Nanobody variants against a TIGR04076 family protein

Target, a TIGR04076 family protein from the Terrabacteria group: MPSKSGSRSKDREFARDEGEPVSEEMQLYDLRVTVDRIEGRSVCGMAPGDCFELTNSNEIRLPEGKHFCLYALQAVLPLLPAKQRELADSDWMAQDAEVACPDPDERLIMRVERTRKVTLRTDDLT

Starting binder, a 113-residue nanobody: QVQLVESGGGLVQPGRSLRLSCAASGYSDSISWMAWYRQAPGKQRELVASILSGGYTNYADSVKGRFTISRDNGKNTVYLQMNSLKPEDTAVYYCNVNSRDYWGQGTQVTVSS

Backbone model:
Amino acid sequence: MPSKSGSRSKDREFARDEGEPVSEEMQLYDLRVTVDRIEGRSVCGMAPGDCFELTNSNEIRLPEGKHFCLYALQAVLPLLPAKQRELADSDWMAQDAEVACPDPDERLIMRVERTRKVTLRTDDLT
Amino acid sequence: QVQLVESGGGLVQPGRSLRLSCAASGYSDSISWMAWYRQAPGKQRELVASILSGGYTNYADSVKGRFTISRDNGKNTVYLQMNSLKPEDTAVYYCNVNSRDYWGQGTQVTVSS
């Protein structure tokens, strides 16, 4: 019974001072971050096609036996939570954009792609 | 474990077109990056074009505007449409997946009068 509290008004369930209602389910996109190209000299042991996935909100997964450079990872991490979410077409975060690793001589370029849509329960994440 | 089979090469006159294909098999996960390389006699293998699973492409300057890479994700197959072929495009063409050190037999493209 989601409806409780002696009032059957929907306004009572949403308008309480105790906090905002929270959706029981949310939708996110799983992501894949892929090295698209390396235009300079690679020193991190990665090559085009090396990738990791972000799945189910919080799980970073690598192909068996592969690594992903820590410094390349940190450059892309700030974008991932936003790119998992549905964004307005006008939001710059909604566009396919290149992400460079911080080493300017390597010019390692990554792309972030959505792979599949998942439905998660909000209470399982908080 | 990945097996790569290239096809579609041949002998053609300058200015003609060819379409290459490459089927990848034996891969357990989705393939995030596919590419075509070529190697002319006495030269190093060079990247010609690449494509991500989402469709983003890159091309070597020498082929931009003439070659088009595409892929069918359902079949793990990559294609190279080669238009306006020149004698300088003569090479063995190889596909590659996720930069793995595994190569098929390649397919010979010869552009000659």

The site lay on target strands bearing Arg32, Thr34, Asp36, Arg37, Arg111 and Glu113, and around target Pro48 and Gly49. The binder met it with CDR1 (Ser30, Ser32, Trp33), CDR2 (Leu52, Ser53, Gly54, Tyr56, Asn58) and CDR3 (Ser99). Numbering is sequential along each chain, not by an antibody scheme. All structures and binding outcomes here were computed predictions, and none was measured. Each variant was made from the parent, the best design so far, and compared with it.

Variant 1. Ser32Gly+Asn98Ser left the predicted hold on the target much looser. In the parent, CDR1 Ser32 had rested against target Arg32, and CDR3 Asn98 had grazed target Pro48 and Gly49. The variant could not be placed reliably. Both swaps trimmed a side chain and may have loosened the loops, but their effects were not separable.

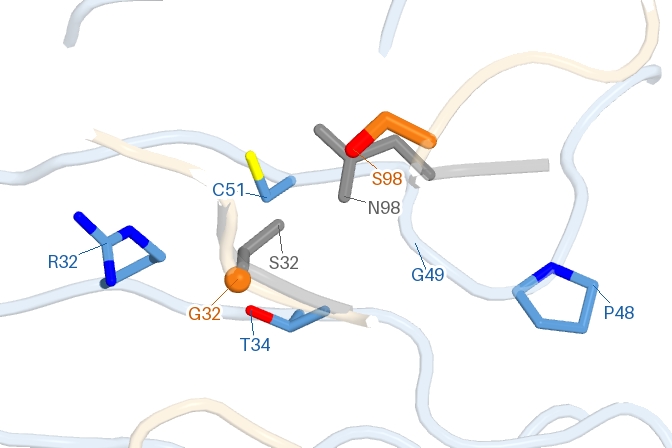
Ser32Gly+Asn98Ser laid onto the parent's pose near target Arg32, Pro48 and Gly49, with old side chains gray, new ones orange and target residues blue. Throughout, dashed lines are the polar contacts of just the one model drawn; only those that persist from model to model count as bonds in the text.

Variant 2. Predicted binding under Ser30Phe+Tyr56Phe was improved. In CDR1, Phe30 traded a hydrogen bond to target Arg32 for packing against it. In CDR2, Phe56 kept the tyrosine's contact with target Arg111 and added Asp96 and Glu113. Aromatic rings can lie along an arginine side chain, which may have suited both spots, though neither swap was tested alone. This became the parent.

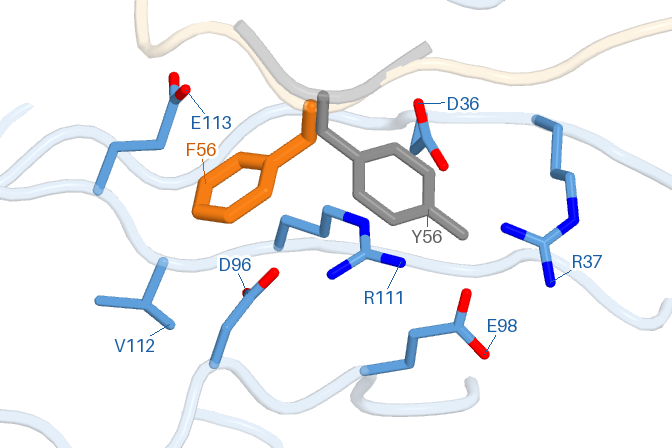
Tyr56Phe beside target Asp96, Arg111 and Glu113.

Variant 3. With Asn98Pro, modelled binding moved sharply downward. Asn98 had only brushed target Pro48 and Gly49, yet no dependable pose remained. Proline restricts the backbone and lacks an amide hydrogen, so it may have distorted CDR3 next to Ser99, which bonded to the backbone of target Pro48.

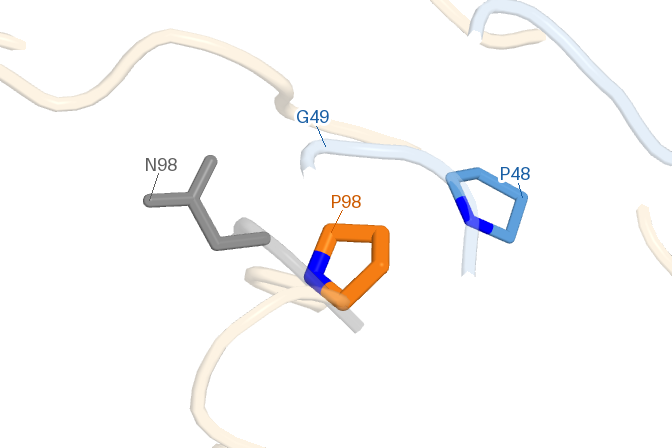
Asn98Pro laid onto the parent's pose near target Pro48 and Gly49.

Variant 4. Asn58Asp was flagged for a possible large loss of affinity in the prediction. CDR2 Asn58 had hydrogen-bonded to target Asp36 and Arg37, whereas the variant found no clear placement. Aspartate cannot donate as the amide did, and its negative charge probably repelled Asp36.

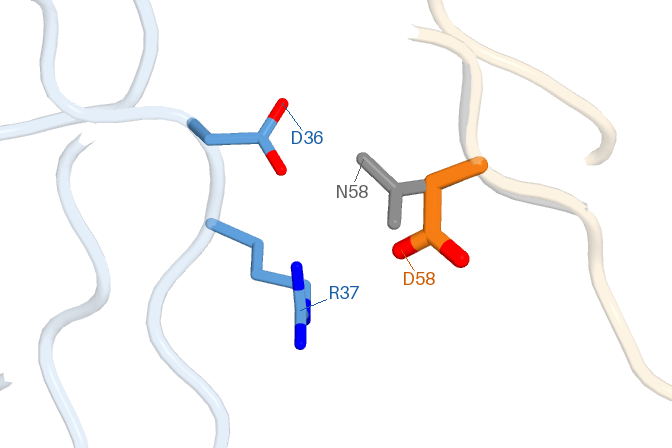
Asn58Asp laid onto the parent's pose near target Asp36 and Arg37.

Variant 5. After Ser32Ala, the binder showed a predicted gain in affinity. In this parent, Ser32 had hydrogen-bonded to the backbone of target Gly49, and Ala32 packed against that residue instead. Binder Phe56 lost contact with target Glu113. A methyl group apparently fitted beside Gly49 without the cost of stripping water from a hydroxyl. This became the parent.

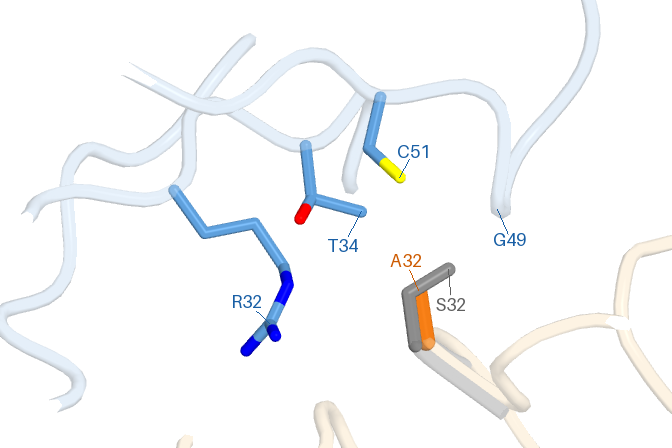
Ser32Ala near target Arg32, Thr34, Gly49 and Cys51.

Variant 6. Per the model, Ala32Asn+Leu52Asp probably lowered affinity a great deal. Ala32 had sat against target Gly49, while CDR2 Leu52 had spanned target Thr34, Asp36, Arg111 and Glu113. The variant's pose was uncertain. A carboxylate between two target acids was a likely liability, although the larger Asn32 could also have contributed.

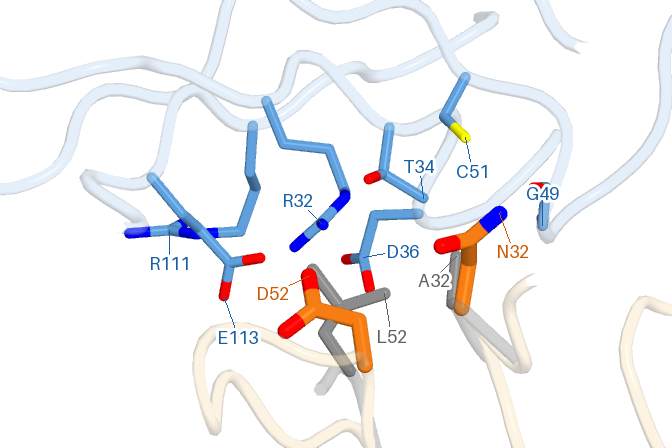
Ala32Asn+Leu52Asp laid onto the parent's pose near target Asp36, Gly49 and Glu113.

Variant 7. Gly55Met+Ser99Lys made the computed hold far looser. CDR2 Gly55 had scarcely reached target Glu113, while Ser99 had lain against target Pro48 and bonded to its backbone. No trustworthy complex emerged. Lysine may have been too long for that close contact, or methionine may have strained the CDR2 turn.

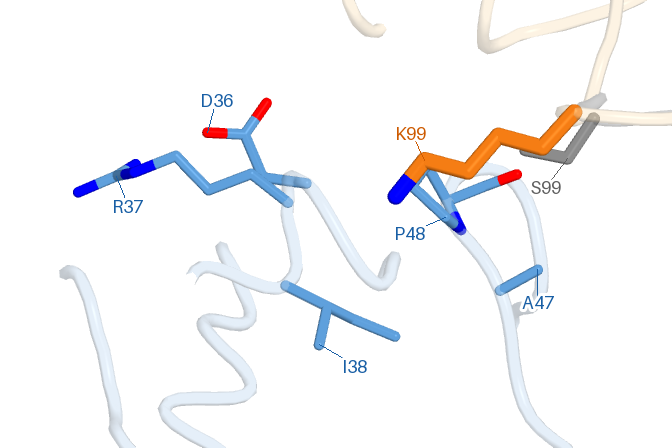
Ser99Lys laid onto the parent's pose near target Ala47 and Pro48.

Variant 8. Predicted binding under Leu52Val+Ser53Pro was severely impaired. Leu52 had covered target Thr34, Asp36, Arg111 and Glu113, and Ser53 had hydrogen-bonded to target Arg32. The model could not position the variant with confidence. Valine's shorter reach and proline's rigid backbone were both plausible causes.

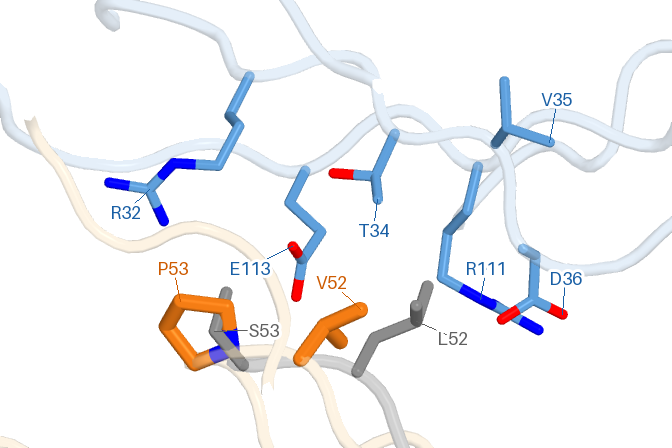
Leu52Val+Ser53Pro near target Arg32, Thr34, Arg111 and Glu113.

Variant 9. With Gly54Arg, modelled binding moved steeply downward. Arg54 kept the glycine's backbone hydrogen bond to target Glu113 and also packed against it, while binder Ser53 gained a bond to the same residue. These added contacts did not explain the loss. The CDR2 turn may simply have tolerated a large side chain poorly.

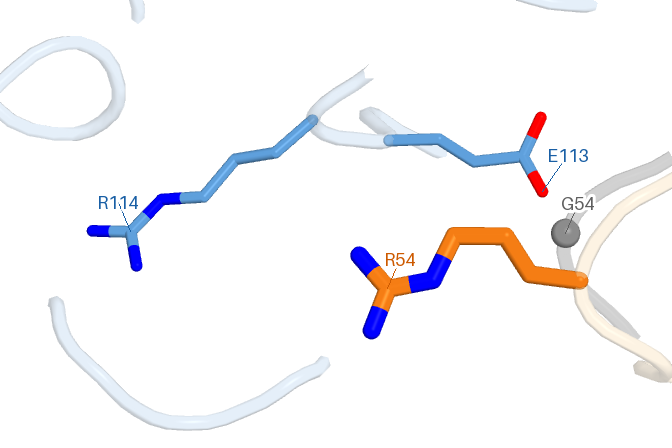
Gly54Arg beside target Glu113 and Arg114.

Variant 10. Gly54Ser+Gly55Asp was flagged as possibly making no difference to predicted affinity. Ser54 hydrogen-bonded to target Glu113, as the glycine backbone had, while Asp55 made no lasting contact with the target. Binder Ser53 lost its bond to target Arg32. The turn evidently accepted these small polar residues, but the parent was kept.

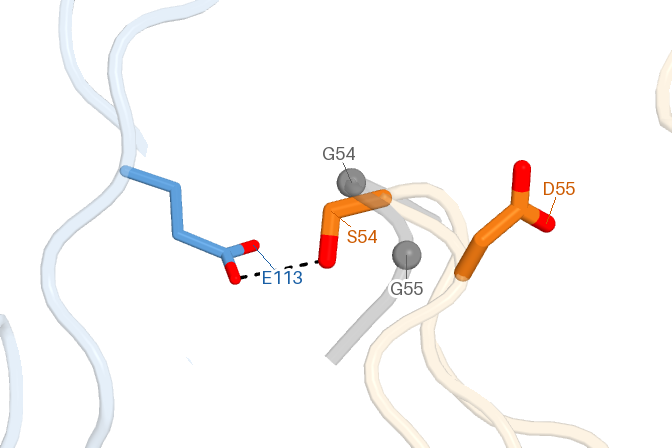
Gly54Ser+Gly55Asp beside target Glu113.

Variant 11. After Phe30Tyr+Gly54Leu, the binder showed a large predicted loss in affinity. Tyr30 still lay against target Arg32 and added a hydrogen bond to it. Leu54 kept the backbone bond to target Glu113, and both it and binder Phe56 now packed there. The contacts offered no explanation. Bulk at position 54 was a suspect, given variant 9, but was not isolated.

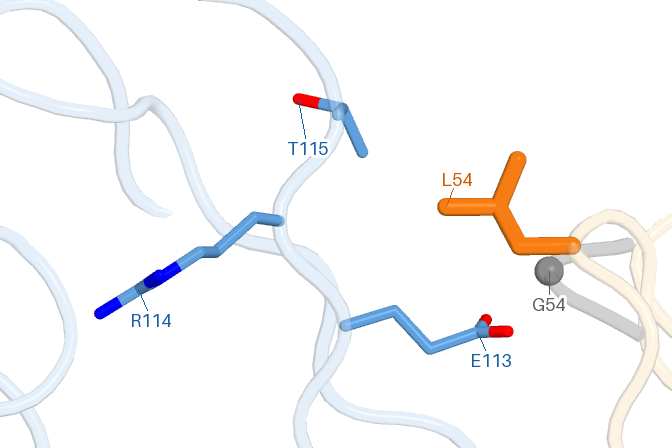
Gly54Leu near target Glu113, Arg114 and Thr115.

Variant 12. Per the model, Ala32Val+Trp33Arg probably cut affinity heavily. Ala32 had touched target Gly49, and CDR1 Trp33 had covered target Pro48 and Gly49 while bonding to the backbone of target Asp36. The variant had no settled pose. Flexible, charged arginine was probably a poor replacement for the flat indole, and valine may have crowded Gly49.

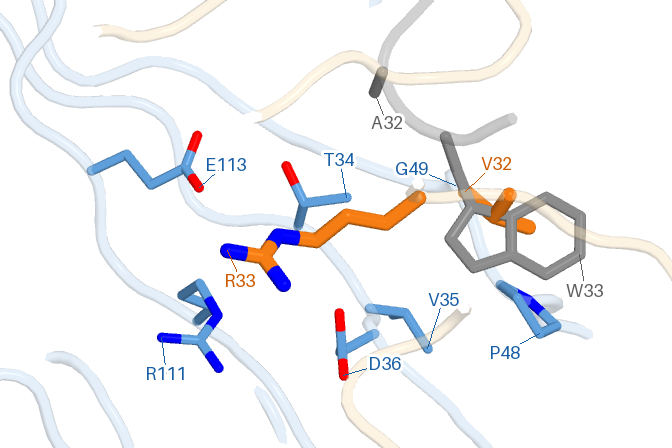
Ala32Val+Trp33Arg near target Asp36, Pro48 and Gly49.

Variant 13. Gly54Lys+Phe56Gln left the predicted hold much looser. Lys54 gave up the backbone bond to target Glu113 for a salt bridge with target Asp96, while Gln56 still lay against target Arg111. The binder shifted, so that Phe30 left target Arg32, and Asn58 bonded to the backbone of target Asp36 as Trp33 ceased to. The new ion pair apparently did not make up for the lost CDR1 contacts.

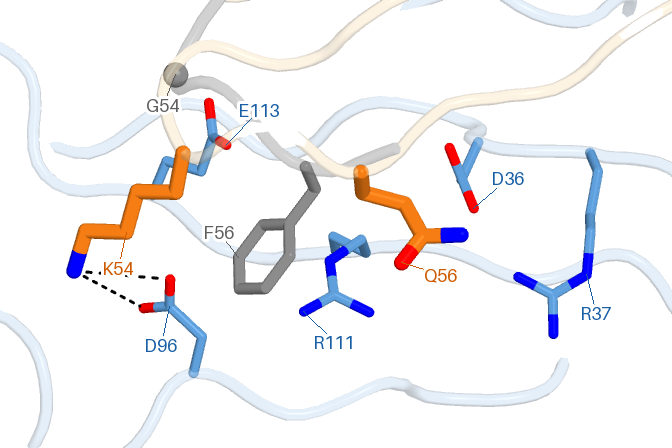
Gly54Lys+Phe56Gln near target Asp96, Arg111 and Glu113.

Variant 14. Predicted binding under Ser53Ala+Phe56Leu was improved. Ala53 gave up the serine's hydrogen bond to target Arg32 and only skimmed that residue and Glu113. Leu56 packed on target Glu113 as well as Arg111, and binder Thr57 gained a backbone hydrogen bond to Arg111. Binder Leu52 and Asn58 lost their packing and hydrogen bond, respectively, to target Asp36. The smaller pair may have let CDR2 settle closer to the Arg111 strand, though neither swap could be credited alone. This became the parent.

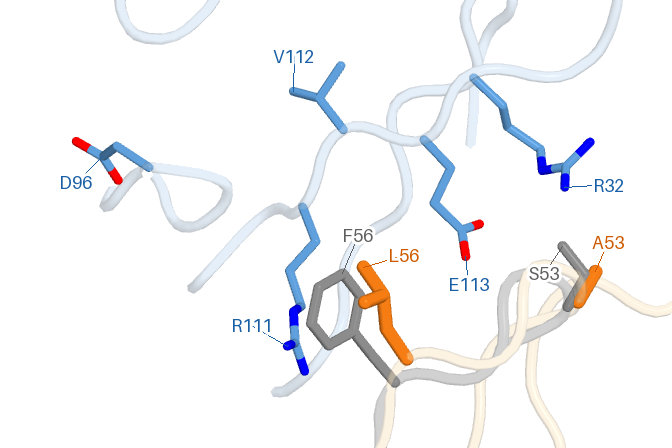
Ser53Ala+Phe56Leu near target Arg32, Arg111 and Glu113.

Variant 15. With Ser50Lys+Gly54Thr, modelled binding moved far downward. CDR2 Ser50 had made marginal contact with target Asp36, and Gly54 had supplied the backbone bond to target Glu113. The placement became unreliable. Lysine may have lacked room despite the nearby acid, or branched threonine may have strained the turn.

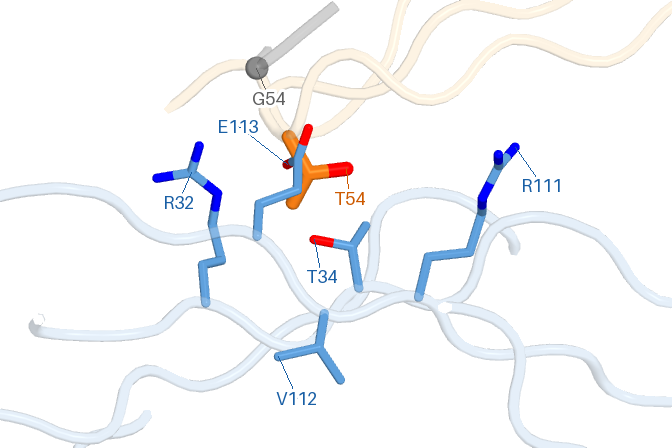
Gly54Thr laid onto the parent's pose near target Arg111, Val112 and Glu113.

Variant 16. Trp33Phe+Ser50Thr was flagged for a possible large loss of predicted affinity. Phe33 still covered target Pro48 and Gly49 but lost both the packing on target Asp36 and the bond to its backbone. Thr50, like the serine, hardly met Asp36, and binder Asn58 came to rest on target Arg37. The missing indole NH was the likelier cause, although the swaps were not separated.

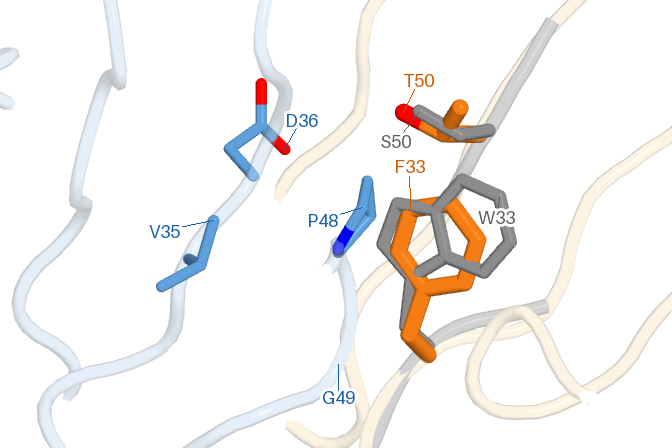
Trp33Phe+Ser50Thr near target Asp36, Pro48 and Gly49.

Variant 17. After Leu52Ser, the binder showed a large predicted loss in affinity. Leu52 had packed across target Thr34, Arg111 and Glu113, whereas Ser52 made only a hydrogen bond to Glu113, and the pose shifted. This single swap suggested that nonpolar bulk here seated the binder in a way one polar bond could not.

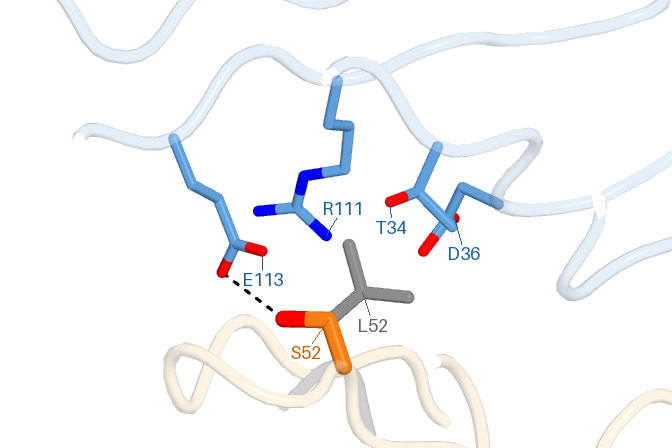
Leu52Ser near target Thr34, Arg111 and Glu113.

Variant 18. Per the model, Ser50Ile+Thr57Ile probably lowered affinity greatly. Ser50 had sat at the edge of target Asp36, and the Thr57 backbone had bonded to target Arg111. No convincing pose was found. Isoleucine could in principle keep a backbone bond, so crowding at either position was a plausible cause.

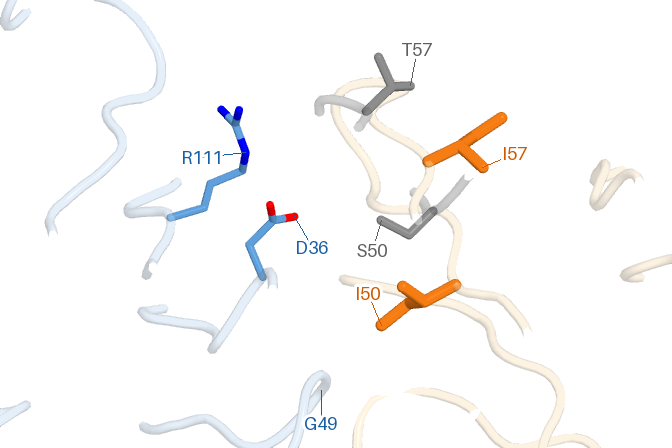
Ser50Ile+Thr57Ile near target Asp36, Gly49 and Arg111.

The best design overall was variant 14, which differed from the start by Ser30Phe+Ser32Ala+Ser53Ala+Tyr56Leu. It had a confidently modelled interface and was predicted to bind far better than the starting binder.

Final sequence: QVQLVESGGGLVQPGRSLRLSCAASGYSDFIAWMAWYRQAPGKQRELVASILAGGLTNYADSVKGRFTISRDNGKNTVYLQMNSLKPEDTAVYYCNVNSRDYWGQGTQVTVSS

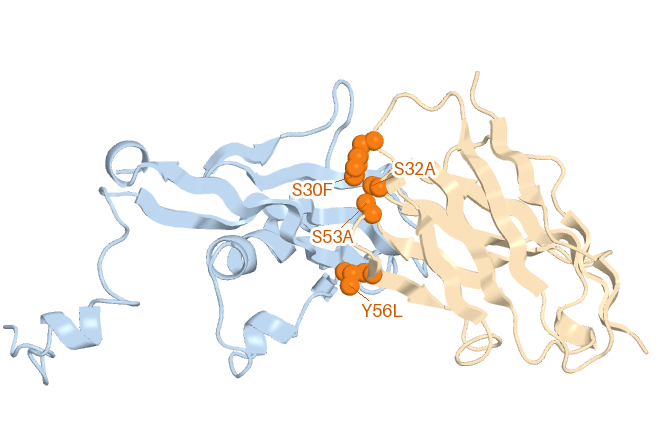
The whole final complex, with the target pale blue, the binder pale orange and side chains that differ from the start as orange spheres.

For this target, the predictions favored nonpolar side chains laid across a largely charged surface and held by backbone hydrogen bonds. In binder CDR1, that meant phenylalanine at 30 against target Arg32, alanine at 32 against target Gly49, and tryptophan at 33 covering target Pro48 and Gly49 while bonding to the Asp36 backbone. In CDR2, they favored leucines at 52 and 56 over target Arg111 and Glu113, with Leu52 also reaching Thr34, and alanine at 53 alongside Leu56. Glycine at 54 and threonine at 57 supplied backbone bonds to target Glu113 and Arg111, and serine at 54 was tolerated together with Asp55. In CDR3, they favored keeping the small Ser99 against target Pro48.

Single swaps in the predictions argued against serine at binder position 52, arginine at 54, aspartate at 58 and proline at 98. Paired swaps cast less certain doubt on other large or branched residues at 54, on enlarging Ser50 and on replacing Trp33. Added hydrogen bonds or a salt bridge did not by themselves signal better predicted binding, and each improved variant gave up a side-chain hydrogen bond while gaining packing.